# Tuning a nanobody against arsenate reductase

The target was arsenate reductase from Alphaproteobacteria: MTVTIFHNPNCSTSRNVLQMIRDTGVEPEVVQYLKTGWTVEGLKTLLAEAGLTPREAMRTRGELVGELGLLEDGVSDATILAAMVAHPVLVERPIVRTPKGVVLARPKERVLEVL

The starting nanobody, numbered sequentially along its chain: QVQLVESGGGLVQPGGSLRLSCVASGFTFLQIRNGDMGWFRQAPGKEREGLSRILGGLSLSTSYSDSVKGRFTISRDNAKNTVYLQMNSLKPEDTAVYYCARLRVGYFGPDDVAYWGQGTQVTVSS

Here is the predicted structure of the unmutated complex.
């Protein structure tokens, strides 16, 4: 079973989800997206597989989202996606991909739908 | 472009029932993983308040504000891209414009709504 977690080790939800995956006996591929970054097509595909728009998956905590004007009603999904590629921290975490599908595991129990 | 259109509002007597529907368009997925939805309302002169939410995915976990718990039921039909609010035992205090909302994942409050609907009026009076 191939499992990938897009992980932030400084995020408690991301750490908890990683442990939930390991508790099933699976060792996931761990992608530290803050270090590797995103490509436009990779992120677009991942969010589409999760059934999420960039706006739905945008992390709204911190000052950056406001400084970039990304909370305004008229901001397009393409604009938000480009900003996420430029600033990987803007993507909410953790995202988990398995053969069963892709979820943004917030709350953490959501990962159980794809394990 | 995500759009949310509410329907089912109207005039109803105290103690009556209404069922609101919210049809979502602008996305093509039959399964709405992480597609969290909510219902809000705004009475005249008051701030918009959250009433209920339903998580996306297979769990379909629901929650309710104290003001509507036990009287209102949220549900969804993912094949129709539709969310419902069944409203029973309606009171004059329930008079408001009702809004469907698509929530950001990890929703924490009114500021974390990704998309708002147009609203539908519900009036509860004799």

All structures and effects on binding described here were predicted by computation, and none was measured.

## Round 1: V105P

V105P, in the binder's CDR3, made predicted binding stronger. Valine had rested against target L52, L104 and R106 and formed a backbone hydrogen bond with target E56. Proline, which has no amide hydrogen, kept only the leucine contacts, and binder D112 lost its bond to target T60.

In exchange, binder G106 paired backbone to backbone with target R106, and binder Y107 hydrogen-bonded to target E92. The ring probably held the loop in a useful shape while still covering the nonpolar patch. This design became the current lead.

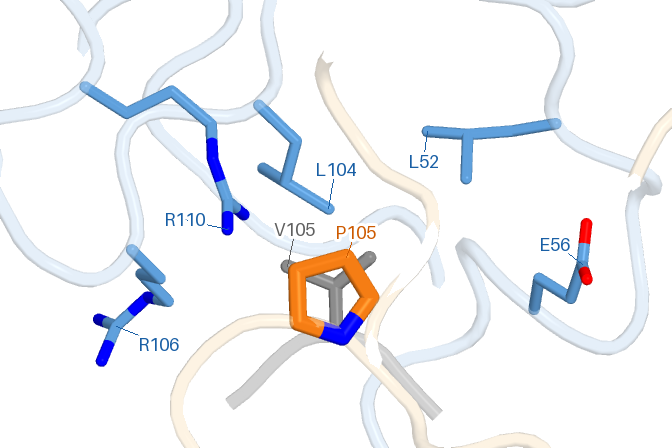
V105P beside target L52, E56, L104 and R106, with the old side chain gray, the new one orange and target residues blue. Dashes in these pictures mark polar contacts in a single prediction; a bond that most other predictions lack is treated as absent in the text.

## Round 2: T28I, R33L, P105M, Y107A

Following T28I and R33L in CDR1 and P105M and Y107A in CDR3, predicted binding was greatly reduced. Binder R33 had hydrogen-bonded to target K100 and R110 and lain against V103 and V114, while binder Y107 had engaged target R61 and E92. Their replacements held none of these, and I28 lost a faint contact with target G51.

Binder M105 kept the leucine patch, reached target R110 and restored the E56 backbone bond, and binder Y115 gained a bond to target D77. The losses apparently outweighed these gains, though no single substitution could be blamed.

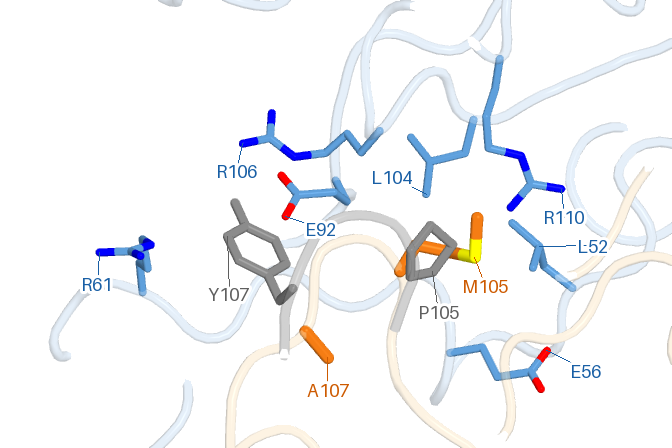
P105M and Y107A with target L52, E56, R61, E92, L104 and R110.

## Round 3: L30R

The L30R form of the binder was predicted to grip the target more tightly. Neither leucine nor arginine at this CDR1 position touched the target consistently, although nearby binder N34 gained contact with target V103. Arginine may have suited an exposed site better or shifted the loop, but direct contacts did not explain the gain. L30R joined V105P in the current lead.

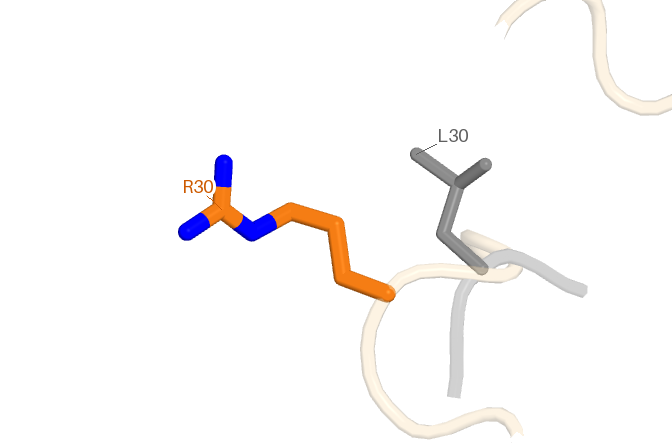
L30R, with no target residue near enough to be drawn.

## Round 4: Q31E, L58R, L60G, A114V

Owing to Q31E, L58R, L60G and A114V together, the modelled complex weakened. In CDR2, binder L58 had spanned target P107, E109, R110 and E113, whereas arginine held only E113. In CDR1, E31 lost glutamine's contacts with target A50 and G51.

Binder position 60 stayed off the interface, and V114 met target R55 and E56 as alanine had. However, binder R104 slipped off target E56, and binder Y115 off target R55. The losses ran across all three loops, leaving the cause unresolved.

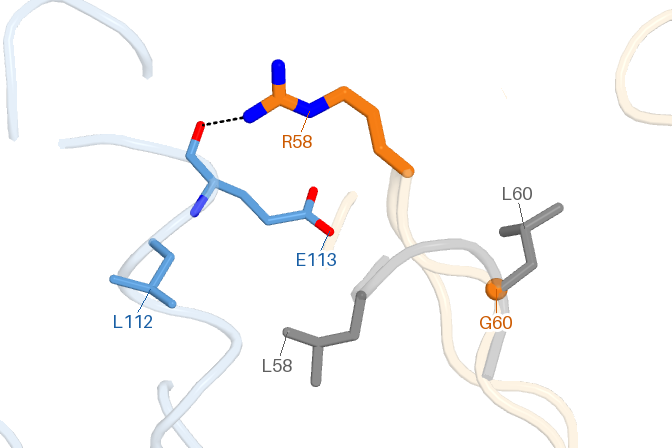
L58R and L60G near target L112 and E113, with the old binder laid onto the new pose.

## Round 5: P105R

P105R made predicted binding far weaker. Proline had covered target L52 and L104, but with arginine the binder could not be placed reliably. A long, charged side chain was probably a poor match for this nonpolar patch, especially with target R106 and R110 close by.

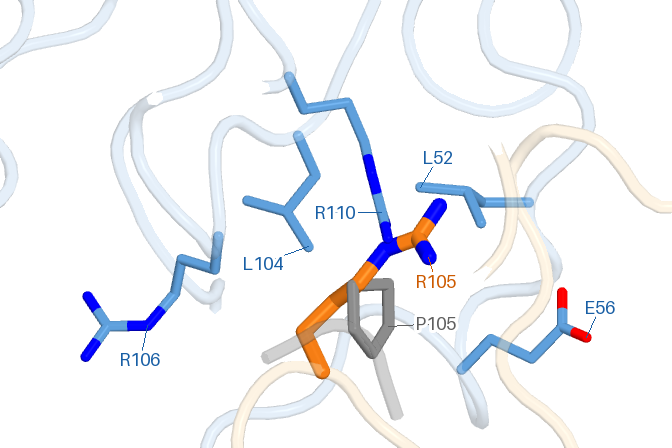
P105R among target L52, L104, R106 and R110.

## Round 6: D36V

Following D36V in CDR1, computed binding fell sharply. Binder D36 had formed a salt bridge with target R110, which the uncharged valine could not replace, and no dependable arrangement of the complex emerged. Because the substitution came alone, it suggested that this charge pair anchored the interface.

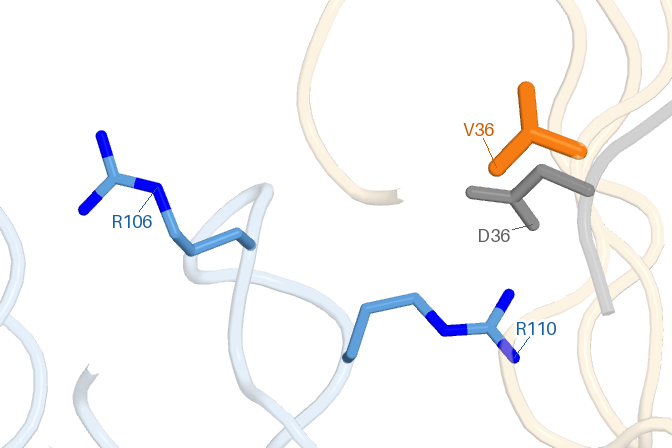
D36V beside target R106 and R110.

## Round 7: Q31E

The Q31E form was predicted to hold the target about as tightly as the current lead. Glutamine had lain against target A50 and G51, while glutamate only grazed G51, so those contacts seemed to contribute little. Q31E was not carried forward, and it was unlikely to explain round 4 by itself.

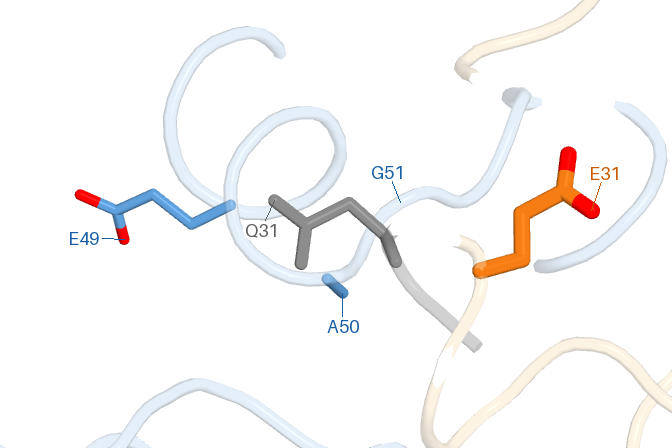
Q31E next to target E49, A50 and G51.

## Round 8: R30L, G35A, L60G, P105V

With R30L, G35A, L60G and P105V, the predicted complex weakened greatly. Binder positions 30, 35 and 60 had no lasting target contact before or after. V105 recovered its original contacts with target E56 and R106, and binder Y107 settled against target E92, but binder G106 lost its backbone bond to target R106. Undoing both earlier improvements plausibly did much of the harm, though G35A and L60G may have added to it.

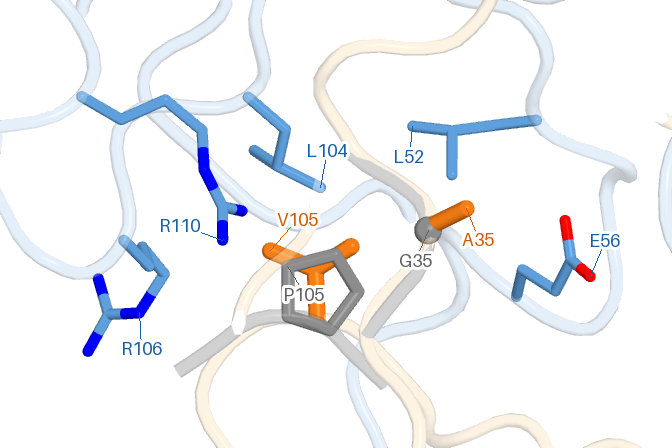
P105V and G35A with target L52, E56, L104 and R106.

## Round 9: N34I

N34I, in CDR1, made modelled binding much weaker. Asparagine had hydrogen-bonded to the target backbone at A50, V102 and L104 while touching L52 and V103. Isoleucine, whose branched side chain cannot form hydrogen bonds, kept no stable contact. Neighbouring binder R33 also let go of target K100, V103 and R110, suggesting that N34 had helped seat this stretch of the loop.

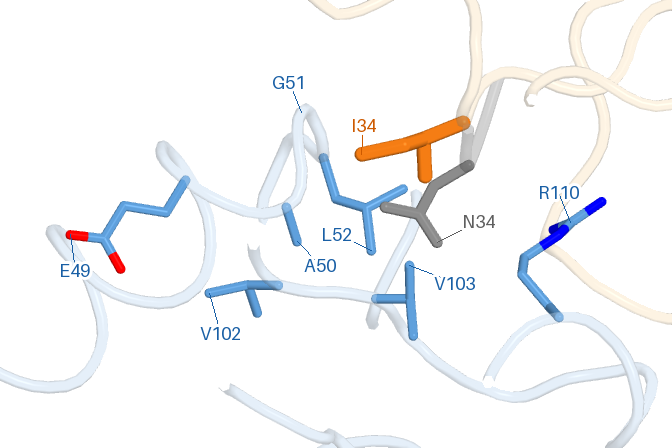
N34I near target A50, L52, V102 and V103.

## Round 10: R33D, P105Y, G106W, A114Y

Following R33D, P105Y, G106W and A114Y, predicted binding was severely reduced. The variant had no trustworthy placement, so its contacts were unknown. The set reversed a CDR1 charge and put large aromatic rings where compact CDR3 residues had met target L52, L104, R106, R55 and E56. Crowding was a reasonable explanation, but the individual effects could not be separated.

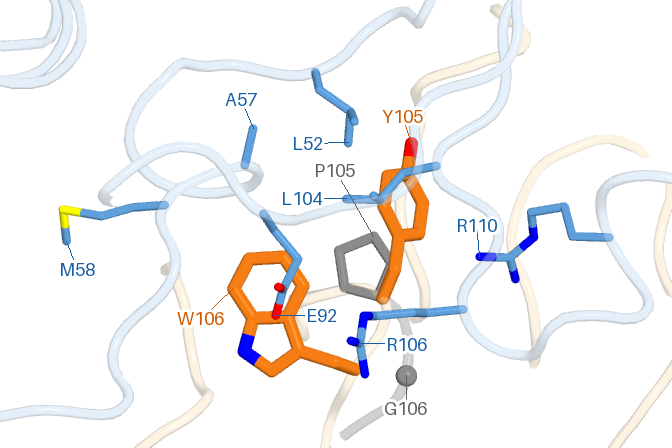
P105Y and G106W near target L52, E92, L104 and R106, with the variant laid onto the earlier design's pose.

## Round 11: R33G

The R33G form was predicted to grip the target far less tightly. Arginine's contacts with target K100, V103, R110 and V114 gave way to a backbone hydrogen bond with target E113. Binder N34 also lost its hold on target A50, V102 and V103. As in round 9, changing one of these neighbours disturbed the other, and here glycine's flexibility may have loosened the loop.

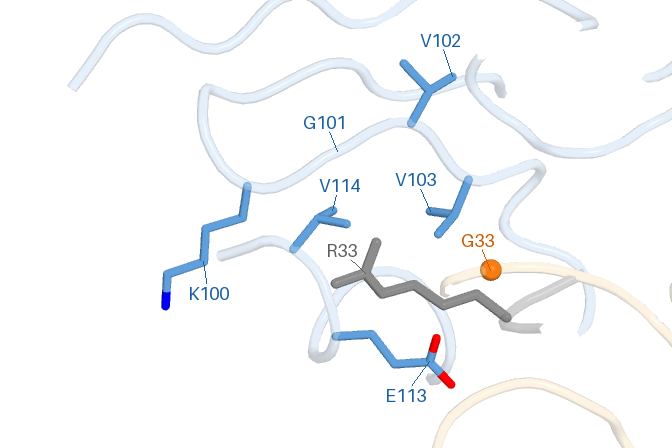
R33G with target K100, V103, E113 and V114.

## Round 12: P105G

Owing to P105G, the computed complex weakened markedly. Glycine lost target L52 and merely brushed E56, L104 and R106. The backbone bond from binder G106 to target R106 disappeared, as did the contact between binder N34 and target V103. Removing the ring probably cost both nonpolar surface and loop rigidity.

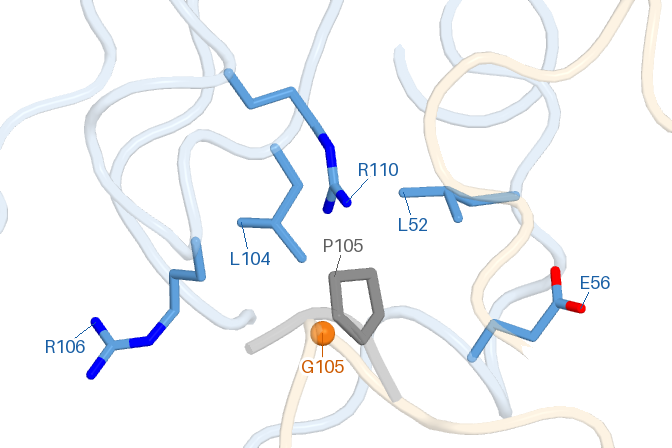
P105G beside target L52, E56, L104 and R106.

## Round 13: P105A

P105A made predicted binding far weaker. Alanine still touched target L104 but no longer reached L52, and no other contacts were lost. A methyl group seemed too small for the patch. Yet valine had reached both leucines and still trailed proline, so coverage and backbone shape probably mattered together.

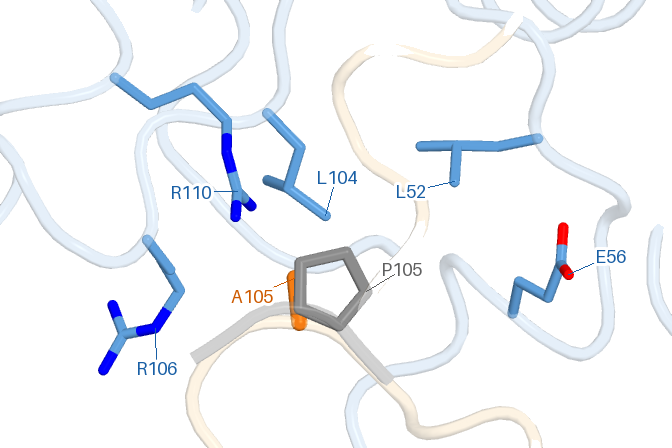
P105A facing target L52 and L104, with E56, R106 and R110 nearby.

## Round 14: N34M

Following N34M, modelled binding was reduced. Methionine lay against target L52, V103, L104 and R110 but lacked asparagine's hydrogen bonds to the target backbone, and binder R33 lost its bond to target K100. The penalty was milder than with isoleucine, suggesting that a flexible nonpolar chain could partly compensate for the missing amide.

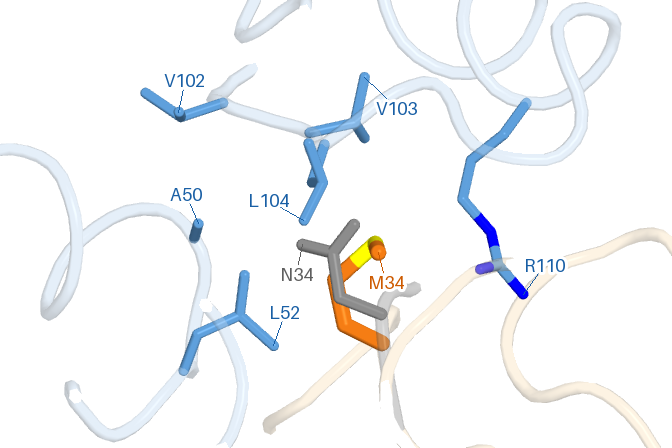
N34M among target L52, V103, L104 and R110.

## Round 15: Y115N

The Y115N form was expected to hold the target much less tightly. This CDR3 tyrosine had hydrogen-bonded to target T53 and leaned on R55 and E56. Asparagine kept none of that, presumably lacking the reach and broad surface of the ring. In CDR1, binder R33 also lost target K100, V103 and V114, which hinted at a wider shift of the binder.

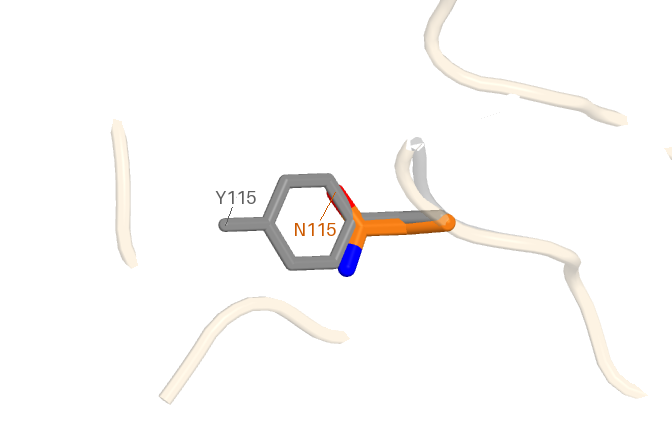
Y115N, with the old binder laid onto the new pose and no target residue near enough to be drawn.

## Round 16: F29E, L58R, S61T, R102K

Owing to F29E, L58R, S61T and R102K together, the predicted complex strengthened. Binder positions 29 in CDR1 and 61 in CDR2 made no persistent contact in either form. In CDR3, K102 preserved the salt bridge to target E56, while binder R58 touched only target E113, giving up leucine's broader footprint.

Binder R30 now hydrogen-bonded to the backbone of target E49 and lay against E49 and G51, although binder R33 lost target K100, V103 and R110. A repositioned CDR1 may have supplied the gain, but no substitution could be credited alone. All four entered the current lead.

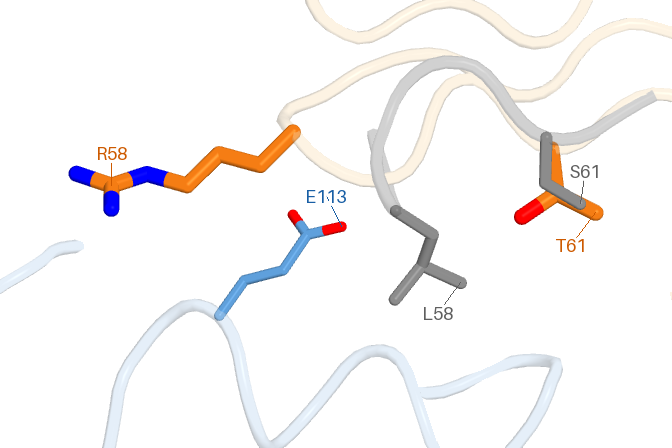
L58R and S61T with target E113, the old binder laid onto the new pose.

## Round 17: Q31L, R58N, R104L, Y115D

Q31L, R58N, R104L and Y115D made predicted binding far weaker. No reliable binding geometry was found. Binder Q31 and R58 had touched target G51 and E113, respectively. Binder R104 had bonded to the backbone of target R55, despite their like charges, and rested on target E56 and T60. Y115D removed a ring that had mattered in round 15 and risked repelling target E56, making it a plausible but unproven contributor.

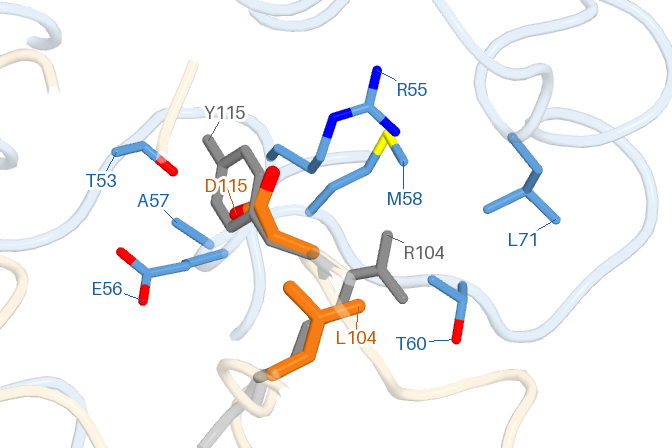
R104L and Y115D near target T53, R55, E56 and T60, with the variant laid onto the earlier design's pose.

## Round 18: Q31E, L55Y, K102R, P105Y

Following Q31E, L55Y, K102R and P105Y, computed binding dropped steeply. Binder E31 still touched target G51, binder R102 kept the salt bridge to target E56, and Y55 in CDR2 added target R110 to its P107 contact. The visible loss was at binder Y105, which met target L104 but not L52. That echoed P105A, although the other substitutions could have shared responsibility.

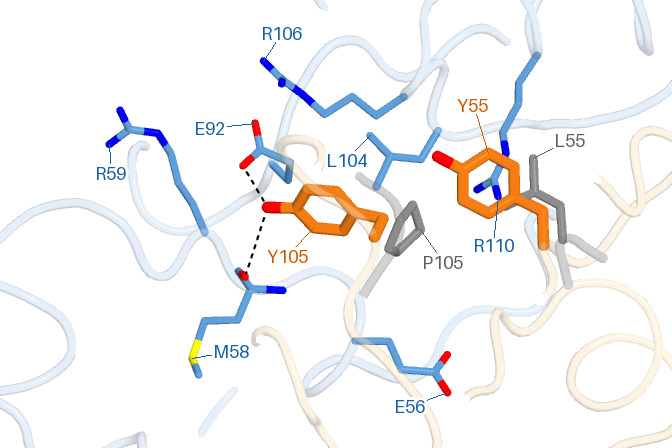
P105Y and L55Y with target E56, L104, R106 and R110.

## The final design

The best design came from round 16 and was predicted to bind far better than the starting nanobody. It carried F29E, L30R, L58R, S61T, R102K and V105P.

Its sequence: QVQLVESGGGLVQPGGSLRLSCVASGFTERQIRNGDMGWFRQAPGKEREGLSRILGGRSLTTSYSDSVKGRFTISRDNAKNTVYLQMNSLKPEDTAVYYCAKLRPGYFGPDDVAYWGQGTQVTVSS

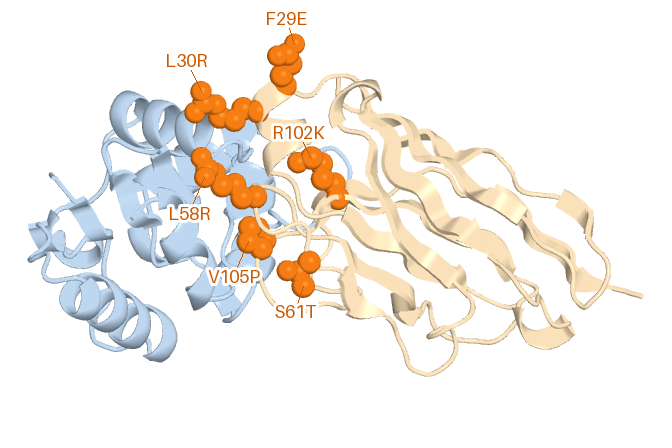
The whole final complex, with the target pale blue, the binder pale orange and side chains that differ from the start as orange spheres.

## What this target wanted from a binder

In CDR3, the predictions favored proline at binder position 105, covering target L52 and L104, and tyrosine at 115, against target T53, R55 and E56. A positive side chain at binder 102 paired with target E56, supported by binder R104 and A114, though none of these was changed alone.

In CDR1, they favored an acid at binder 36 opposite target R110, and asparagine at 34 for bonding to the target backbone. Arginine did better than leucine at binder 30 and glycine at 33, even though the R33 contacts did not persist in the final design. In CDR2, binder L55 met target P107, and binder R58 and S59 met target E113, but their individual importance remained untested.

The predictions argued against very small or positively charged residues at binder 105, and bulky ones there appeared only in combinations that fared poorly. They also disfavored nonpolar replacements for binder N34 or D36, and a short polar side chain in place of binder Y115.